The starting design is a 65-residue, three-helix minibinder that lays its first and third helices against succinate dehydrogenase assembly factor 2 from Alloalcanivorax. All structures and outcomes here are a model's predictions, plausible but untested by experiment.

Target sequence: MTPPESLDIAEQKRRFHWQCRRGASEVEVVLNAYLERFFEVDDEQRRARFARLLECEDVDLLEWFTRRSEPEDPELRAFVAELLDRVAQKG

Starting binder sequence: PDMPEELRGILRKVRAMGPDEGRRYLEAQIRRLKRARDRARSPRERERLQGILNFLELYHKIVFN

Predicted starting complex, target first:
Amino acid sequence: MTPPESLDIAEQKRRFHWQCRRGASEVEVVLNAYLERFFEVDDEQRRARFARLLECEDVDLLEWFTRRSEPEDPELRAFVAELLDRVAQKG
Amino acid sequence: PDMPEELRGILRKVRAMGPDEGRRYLEAQIRRLKRARDRARSPRERERLQGILNFLELYHKIVFN
């Protein structure tokens, strides 16, 4: 089993900032809000779930962010629900 | 229904304005779409409008709150 590549949090944030650039600005605004406000303070488990979210297609992200559907995976579903609640709160 | 295209068009206009005008435009669109949803005669049209509204309200909270 190959361990995941370990980068410090600042470097991980720079890599994910690049990955948040998806060309579809509507989903981008939600992803960037998480990255800017919560990525560095969240635990490693939540950061890993965000990494999974970044792997999803823009079509799926938009469906979830408009609340037209939810992820099938319970852990991702919980993370997305939490994400939407957190970014909607005044920072 | 082409929800993503209409949503994208509204947000493009919001971003093209200054922050005060963009906020006012977004709030006006939210009001307009709520009225359209309440008047919609088909469940499919109501669902389309609700998806757009869900995201515009989220965008408003993220960008202008």

Helix 1 of the binder meets target S25, E26, L62, T66 and R68. Helix 3 covers a largely nonpolar surface that includes target V29, V30, F65, V87 and A88. Each round mutates the binder, starting from the best design so far, the incumbent. Mutations come in pairs, so neither alone can be assigned the outcome.

Round 1 makes K61F and I62T. In helix 3, K61 rests on target A88, and I62 on target V30 and V87. What is the expected affinity change?

Result: A large decrease, and the model cannot place the binder reliably. Threonine brings a hydroxyl to a nonpolar patch, and phenylalanine may be too bulky beside target A88.

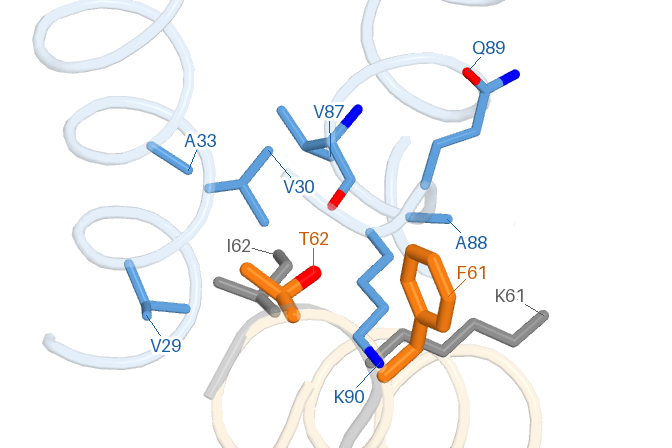
I62T and K61F overlaid on the incumbent's pose near target V30, V87 and A88, with old side chains gray, new ones orange and target residues blue. Throughout, dashed lines are the polar contacts of just the one model drawn; the discussion ignores those that don't recur across predictions.

Round 2 makes L7V and R8Y in helix 1. L7 grazes target L62, while R8 forms a salt bridge with target E26. Does the pair leave predicted affinity intact?

Result: No, it drops steeply, with no dependable pose. Tyrosine may fit poorly beside target E26, and valine favors a helix less than leucine does.

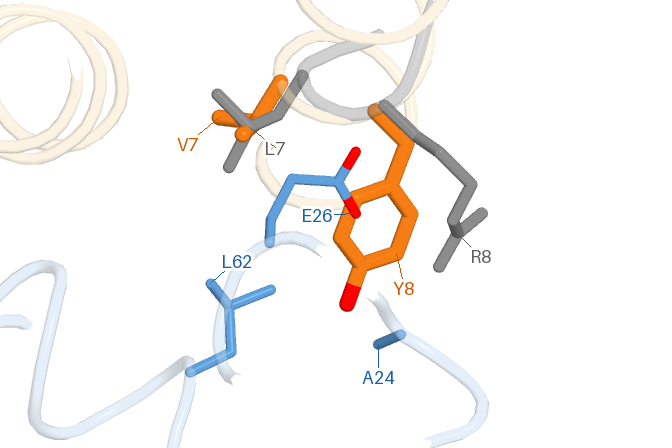
R8Y and L7V beside target A24, E26 and L62.

Round 3 makes P4D and I62L. P4, in helix 1, lies against target L62, and binder I62 against target V30 and V87. True or false: this variant is predicted to bind less well than the incumbent.

Result: True, far less well, and its placement is uncertain. Aspartate puts a charge against a nonpolar target residue. Leucine keeps position 62 hydrophobic, but its different branching could also matter.

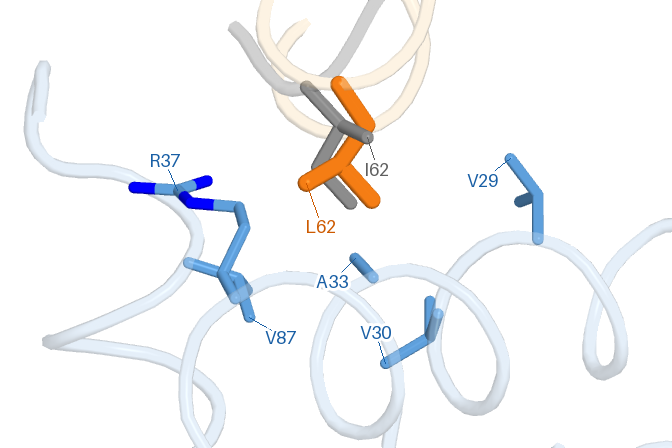
I62L with target V29, V30, A33 and V87.

Round 4 makes F55Y and N65Q. F55, in helix 3, nestles among target E26, V30, F65 and T66, while the terminal N65 touches target K90. By your best estimate, does this strengthen, weaken or preserve binding?

Result: It weakens it greatly, by this estimate, and no trustworthy pose emerges. The site around binder F55 may lack room or a hydrogen-bond partner for the added hydroxyl.

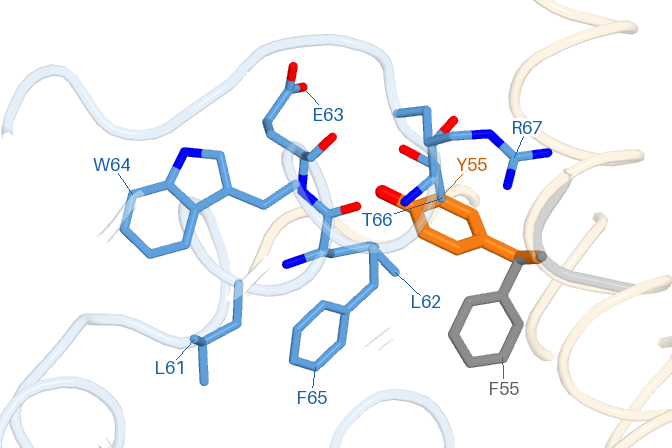
F55Y overlaid on the incumbent's pose near target L62, F65 and T66.

Round 5 makes N54I and I62M. N54, in helix 3, touches target T66 and hydrogen-bonds to its backbone, and I62 contacts target V30 and V87. How is affinity expected to change?

Result: It falls sharply, and the binding position is unresolved. Isoleucine offers the target backbone no polar group, and flexible methionine may fill position 62 less snugly.

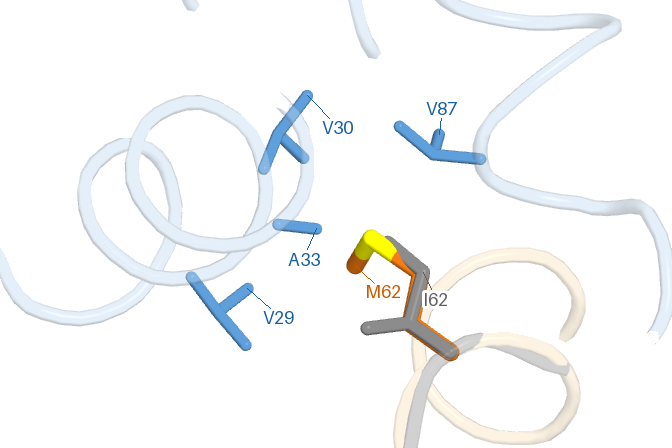
I62M overlaid on the incumbent's pose beside target V29, V30, A33 and V87.

Round 6 makes L11D and L58R. L11, in helix 1, leans on target E26, and L58, in helix 3, on target A88. Does predicted affinity survive intact?

Result: No, it plunges, with no reliable pose. Aspartate would probably repel target E26, while arginine brings charge to a nonpolar surface.

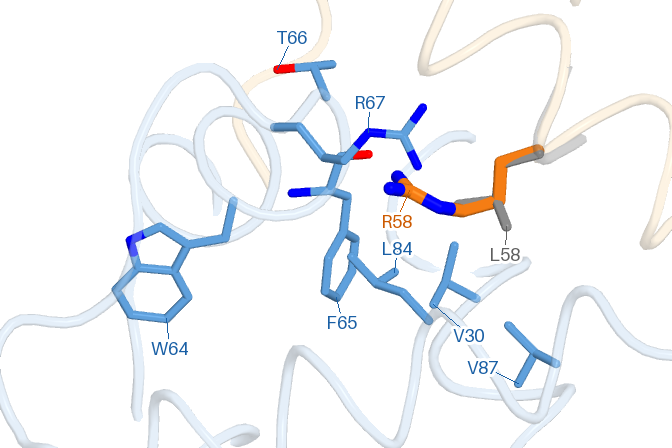
L58R overlaid on the incumbent's pose near target V30, F65, L84 and V87.

Round 7 makes L58R and I62E, replacing helix 3 residues that touch target A88 and target V30 and V87, respectively. True or false: modelled binding is weaker than the incumbent's.

Result: True, much weaker, and the model settles on no clear arrangement. The new charges might pair with each other, but shielding them from water against hydrophobic residues is probably costly.

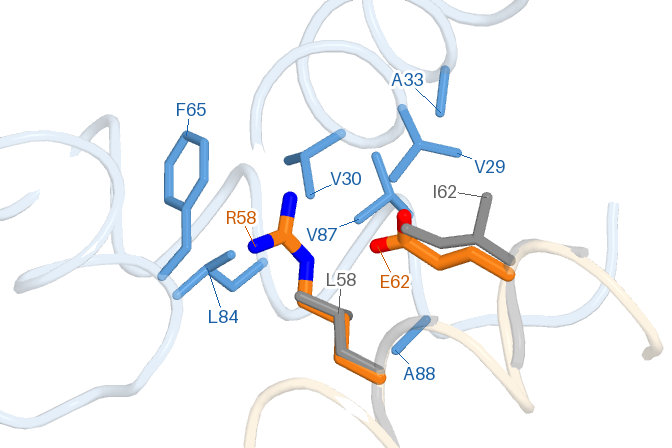
I62E and L58R overlaid on the incumbent's pose near target V30, L84, V87 and A88.

Round 8 makes R15V and N54L. R15, in helix 1, hydrogen-bonds to target S25, and N54 to the backbone of target T66. Would you estimate stronger, weaker or unchanged binding?

Result: Far weaker, by this estimate, with the pose in doubt. Neither new side chain can form a hydrogen bond, and losing both polar contacts may be too much.

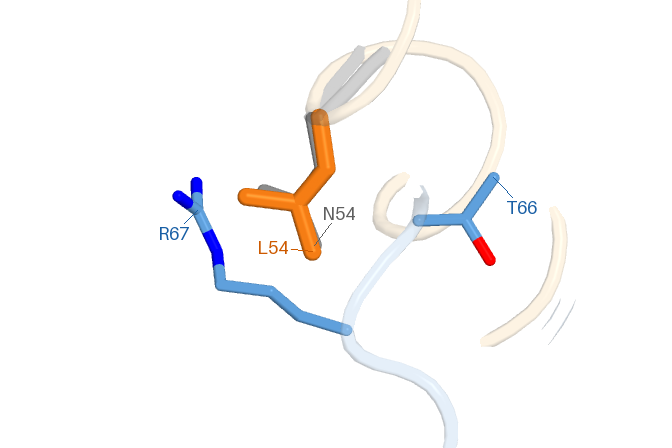
N54L overlaid on the incumbent's pose beside target T66 and R67.

Round 9 makes G51S and N54T in helix 3. G51 only brushes target T66 and R68, while N54 hydrogen-bonds to the target T66 backbone. What affinity change is expected?

Result: None to speak of, so the incumbent stays. S51 rests against target R68, and T54 against target T66 and R67. The backbone hydrogen bond is gone, so it appears dispensable here, perhaps offset by the new packing.

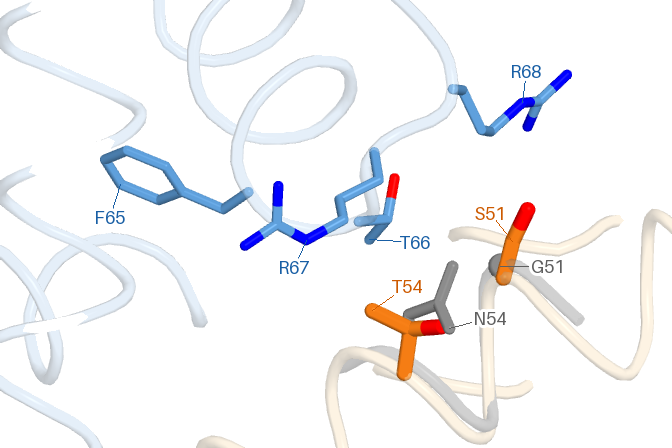
N54T and G51S beside target T66, R67 and R68.

Round 10 makes N54E and F55Y. N54 bonds to the backbone of target T66, and F55 sits among target E26, V30, F65 and T66. Is predicted affinity left intact?

Result: No, it drops heavily, and no credible pose is found. Glutamate is longer than asparagine and charged, which may not suit this spot. Tyrosine at 55 has now appeared in two large losses, adding to the suspicion on its hydroxyl.

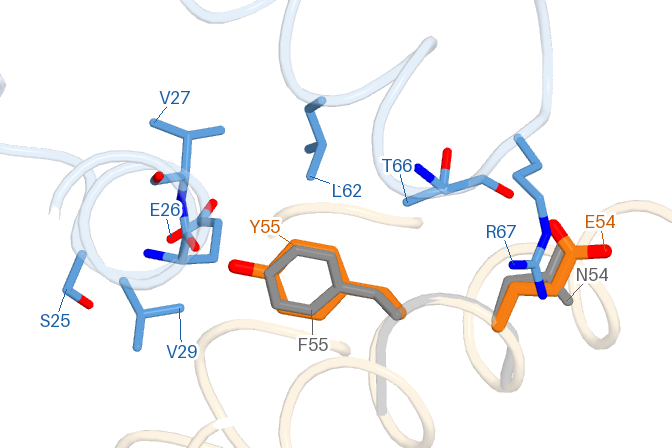
F55Y and N54E overlaid on the incumbent's pose near target E26, V29, T66 and R67.

Round 11 makes L58R and Y59A in helix 3. L58 contacts target A88, and Y59 covers target V29. True or false: predicted binding falls below the incumbent's.

Result: True, far below, with no secure placement. Alanine would leave target V29 less covered. L58R has now fared badly with three different partners, suggesting that the charge is unwelcome.

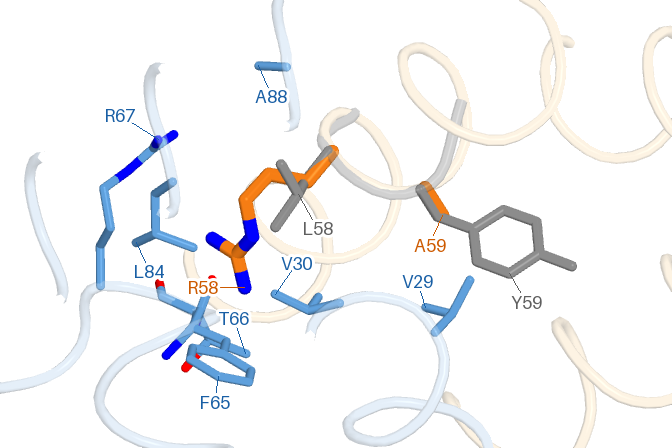
L58R and Y59A overlaid on the incumbent's pose near target V29, V30, F65 and A88.

Round 12 makes R8H and K61A. R8 forms a salt bridge with target E26, and K61 rests on target A88. What is your estimate: is binding strengthened, weakened or preserved?

Result: Strengthened, by this estimate, and the variant becomes the incumbent. H8 both hydrogen-bonds to target E26 and packs against it, while A61 still touches target A88. Histidine may supply a closer polar fit than arginine or tyrosine, and alanine keeps its contact with less bulk.

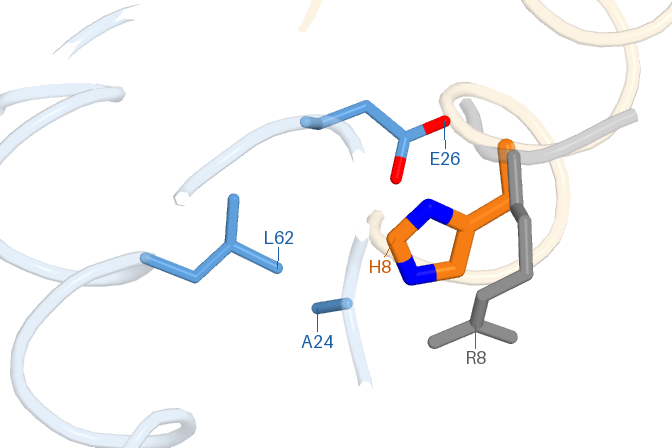
R8H beside target A24, E26 and L62.

Round 13 makes G51A and V63Y in helix 3. G51 lies at the fringe of target T66 and R68, and V63 hardly reaches target V29. What is the expected effect on affinity?

Result: An increase, and both mutations are carried forward. A51 meets target R68, Y63 lies on target V29, and binder L58 gains target V87. Binder R15 loses its hydrogen bond to target S25, and binder I62 loses contact with target V29 and V30. Alanine probably steadies the helix while tyrosine covers more nonpolar surface.

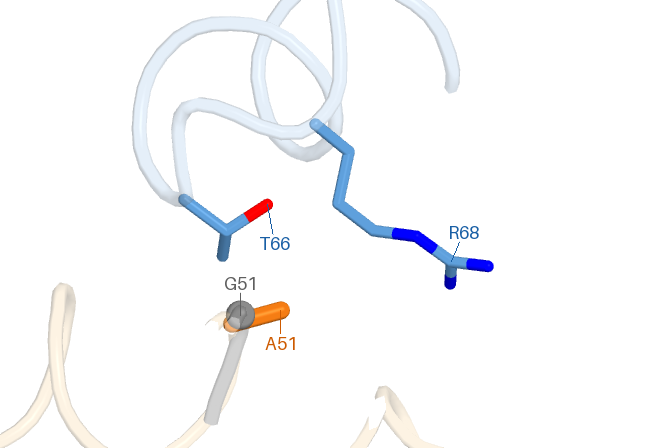
G51A beside target T66 and R68.

Round 14 makes L11N and R15N in helix 1. L11 leans on target E26, with which R15 now forms a salt bridge. Does predicted affinity hold up?

Result: No, it drops sharply. N11 still touches target E26 and hydrogen-bonds to target S25, and binder H8 gains a backbone hydrogen bond with target E26. However, N15 makes no lasting contact, and binder F55 loses target V30, F65 and T66. The new bonds apparently cannot repay the lost salt bridge and packing.

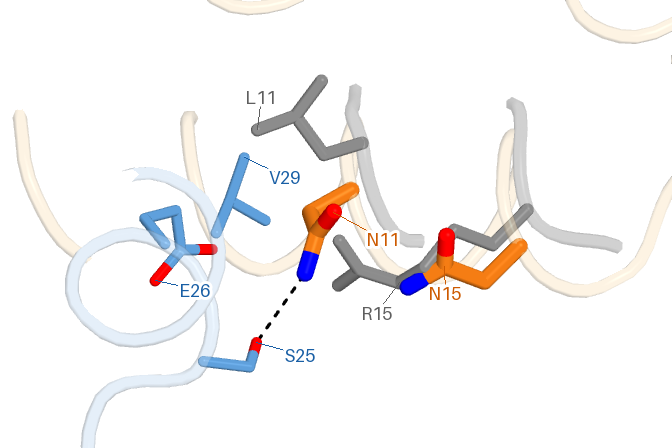
L11N and R15N beside target S25, E26 and V29.

Round 15 makes R15Q and L58F. R15 pairs with target E26, and L58 now fits against target V30, V87 and A88. True or false: the variant is expected to bind less well than the incumbent.

Result: True, by a wide margin, and its pose is uncertain. Glutamine cannot form the salt bridge, and phenylalanine may overfill the space that leucine occupies.

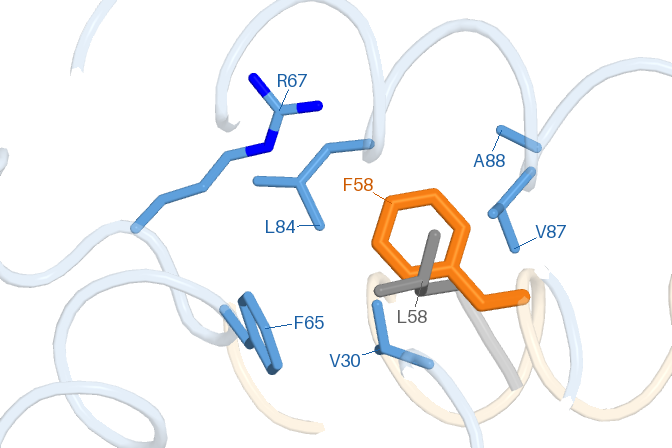
L58F among target V30, F65, L84, V87 and A88.

Round 16 makes F55N and Y63R. F55 lies among target E26, V30, F65 and T66, and Y63 on target V29. Do you estimate that binding strengthens, weakens or holds?

Result: It weakens greatly, by this estimate, with no convincing pose. Two aromatic rings give way to polar groups, probably stripping away much of the hydrophobic contact.

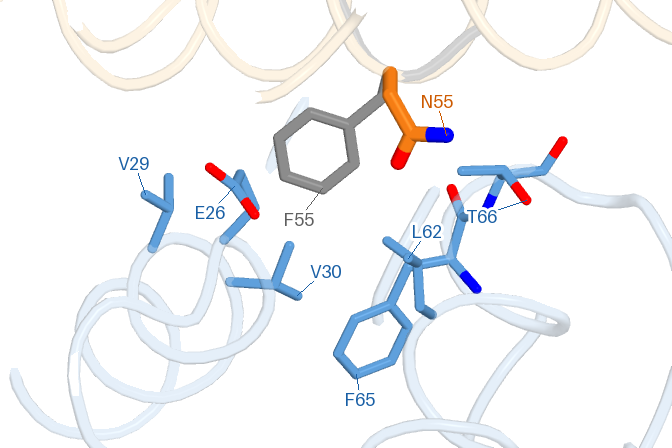
F55N overlaid on the incumbent's pose near target E26, V30, F65 and T66.

Round 17 makes P4E and A61Y. P4 touches target L62, and A61 touches target A88. What change in affinity is expected?

Result: A large decrease. Both new residues keep those partners, and binder I62 regains target V29, so the contacts do not explain it. An acid at 4 and a ring at 61 each also appeared in an earlier loss, so either may fit poorly.

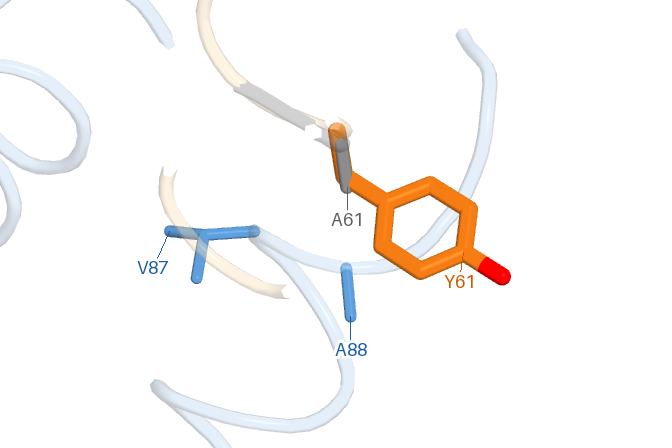
A61Y beside target V87 and A88.

Round 18 makes D2S in the opening loop and R39A in helix 2. Neither original residue has a lasting contact with the target. Is predicted affinity unchanged?

Result: No, it actually increases, and this variant becomes the incumbent. The new residues also stay clear of the target, so contacts offer no explanation. An effect on the binder's own fold is possible.

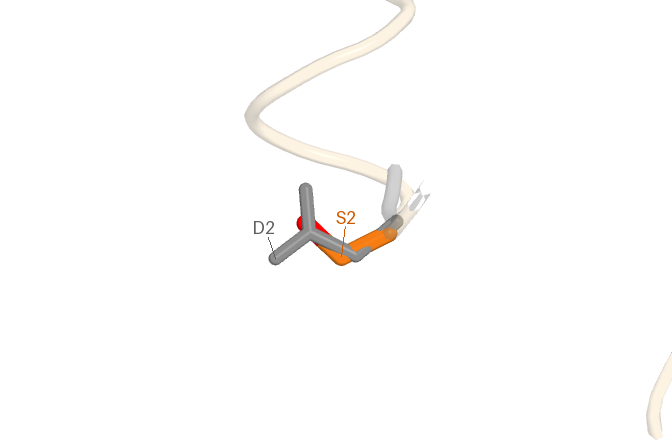
D2S, with no target residue near enough to draw.

Round 19 makes P19E in helix 2 and P43R in helix 3. Neither proline engages the target steadily. True or false: predicted binding is poorer than the incumbent's.

Result: False; it is about the same, and the incumbent stays. The replacements make no stable target contact either, which probably explains the tolerance.

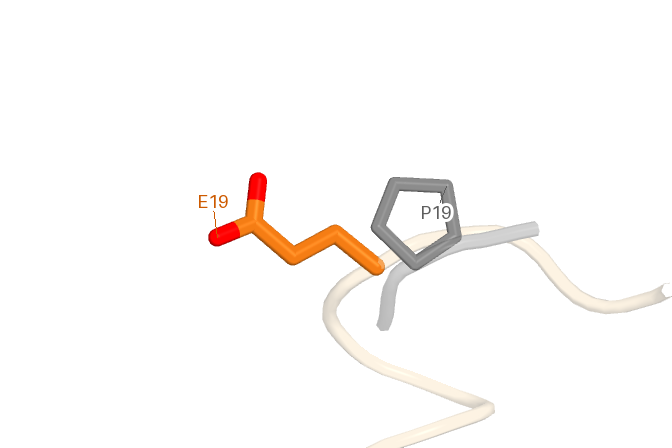
P19E, with no target residue close enough to show.

The best design comes from round 18 and carries D2S, R8H, R39A, G51A, K61A and V63Y. It is predicted to bind far better than the start, with a confidently modelled interface.

Final binder sequence: PSMPEELHGILRKVRAMGPDEGRRYLEAQIRRLKRARDAARSPRERERLQAILNFLELYHAIYFN

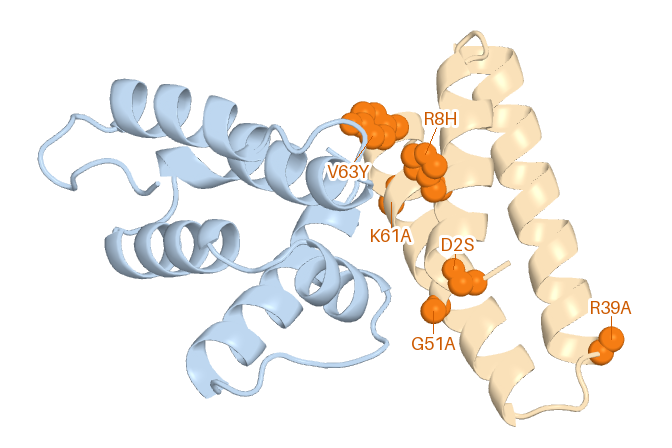
The final complex, with the target pale blue, the binder pale orange and side chains that differ from the start as orange spheres.

For this target, the predictions favor a closely fitted hydrophobic face on helix 3. Keep binder F55 against target V30, F65 and T66, L58 against target V87 and A88, and I62 against target A33 and V87. Tyrosines at 59 and 63 cover target V29. Alanine suits 51, beside target R68, and 61, beside target A88. Position 54 appears to want a small, neutral polar side chain, asparagine or threonine, near target T66.

On helix 1, the predictions favor surrounding target E26 with histidine at 8 for a hydrogen bond, leucine at 11 for packing and arginine at 15 for a salt bridge. Binder M3 and P4 provide nonpolar contact with target L62.

Although every mutation was tested with a partner, the predictions argue against charge at 58 or 62, acids at 4 or 11, aromatic rings at 58 or 61, and uncharged replacements at 15. Even the conservative F55Y and I62L appeared only in much weaker predicted binders, so shape seems to matter here as well as hydrophobicity.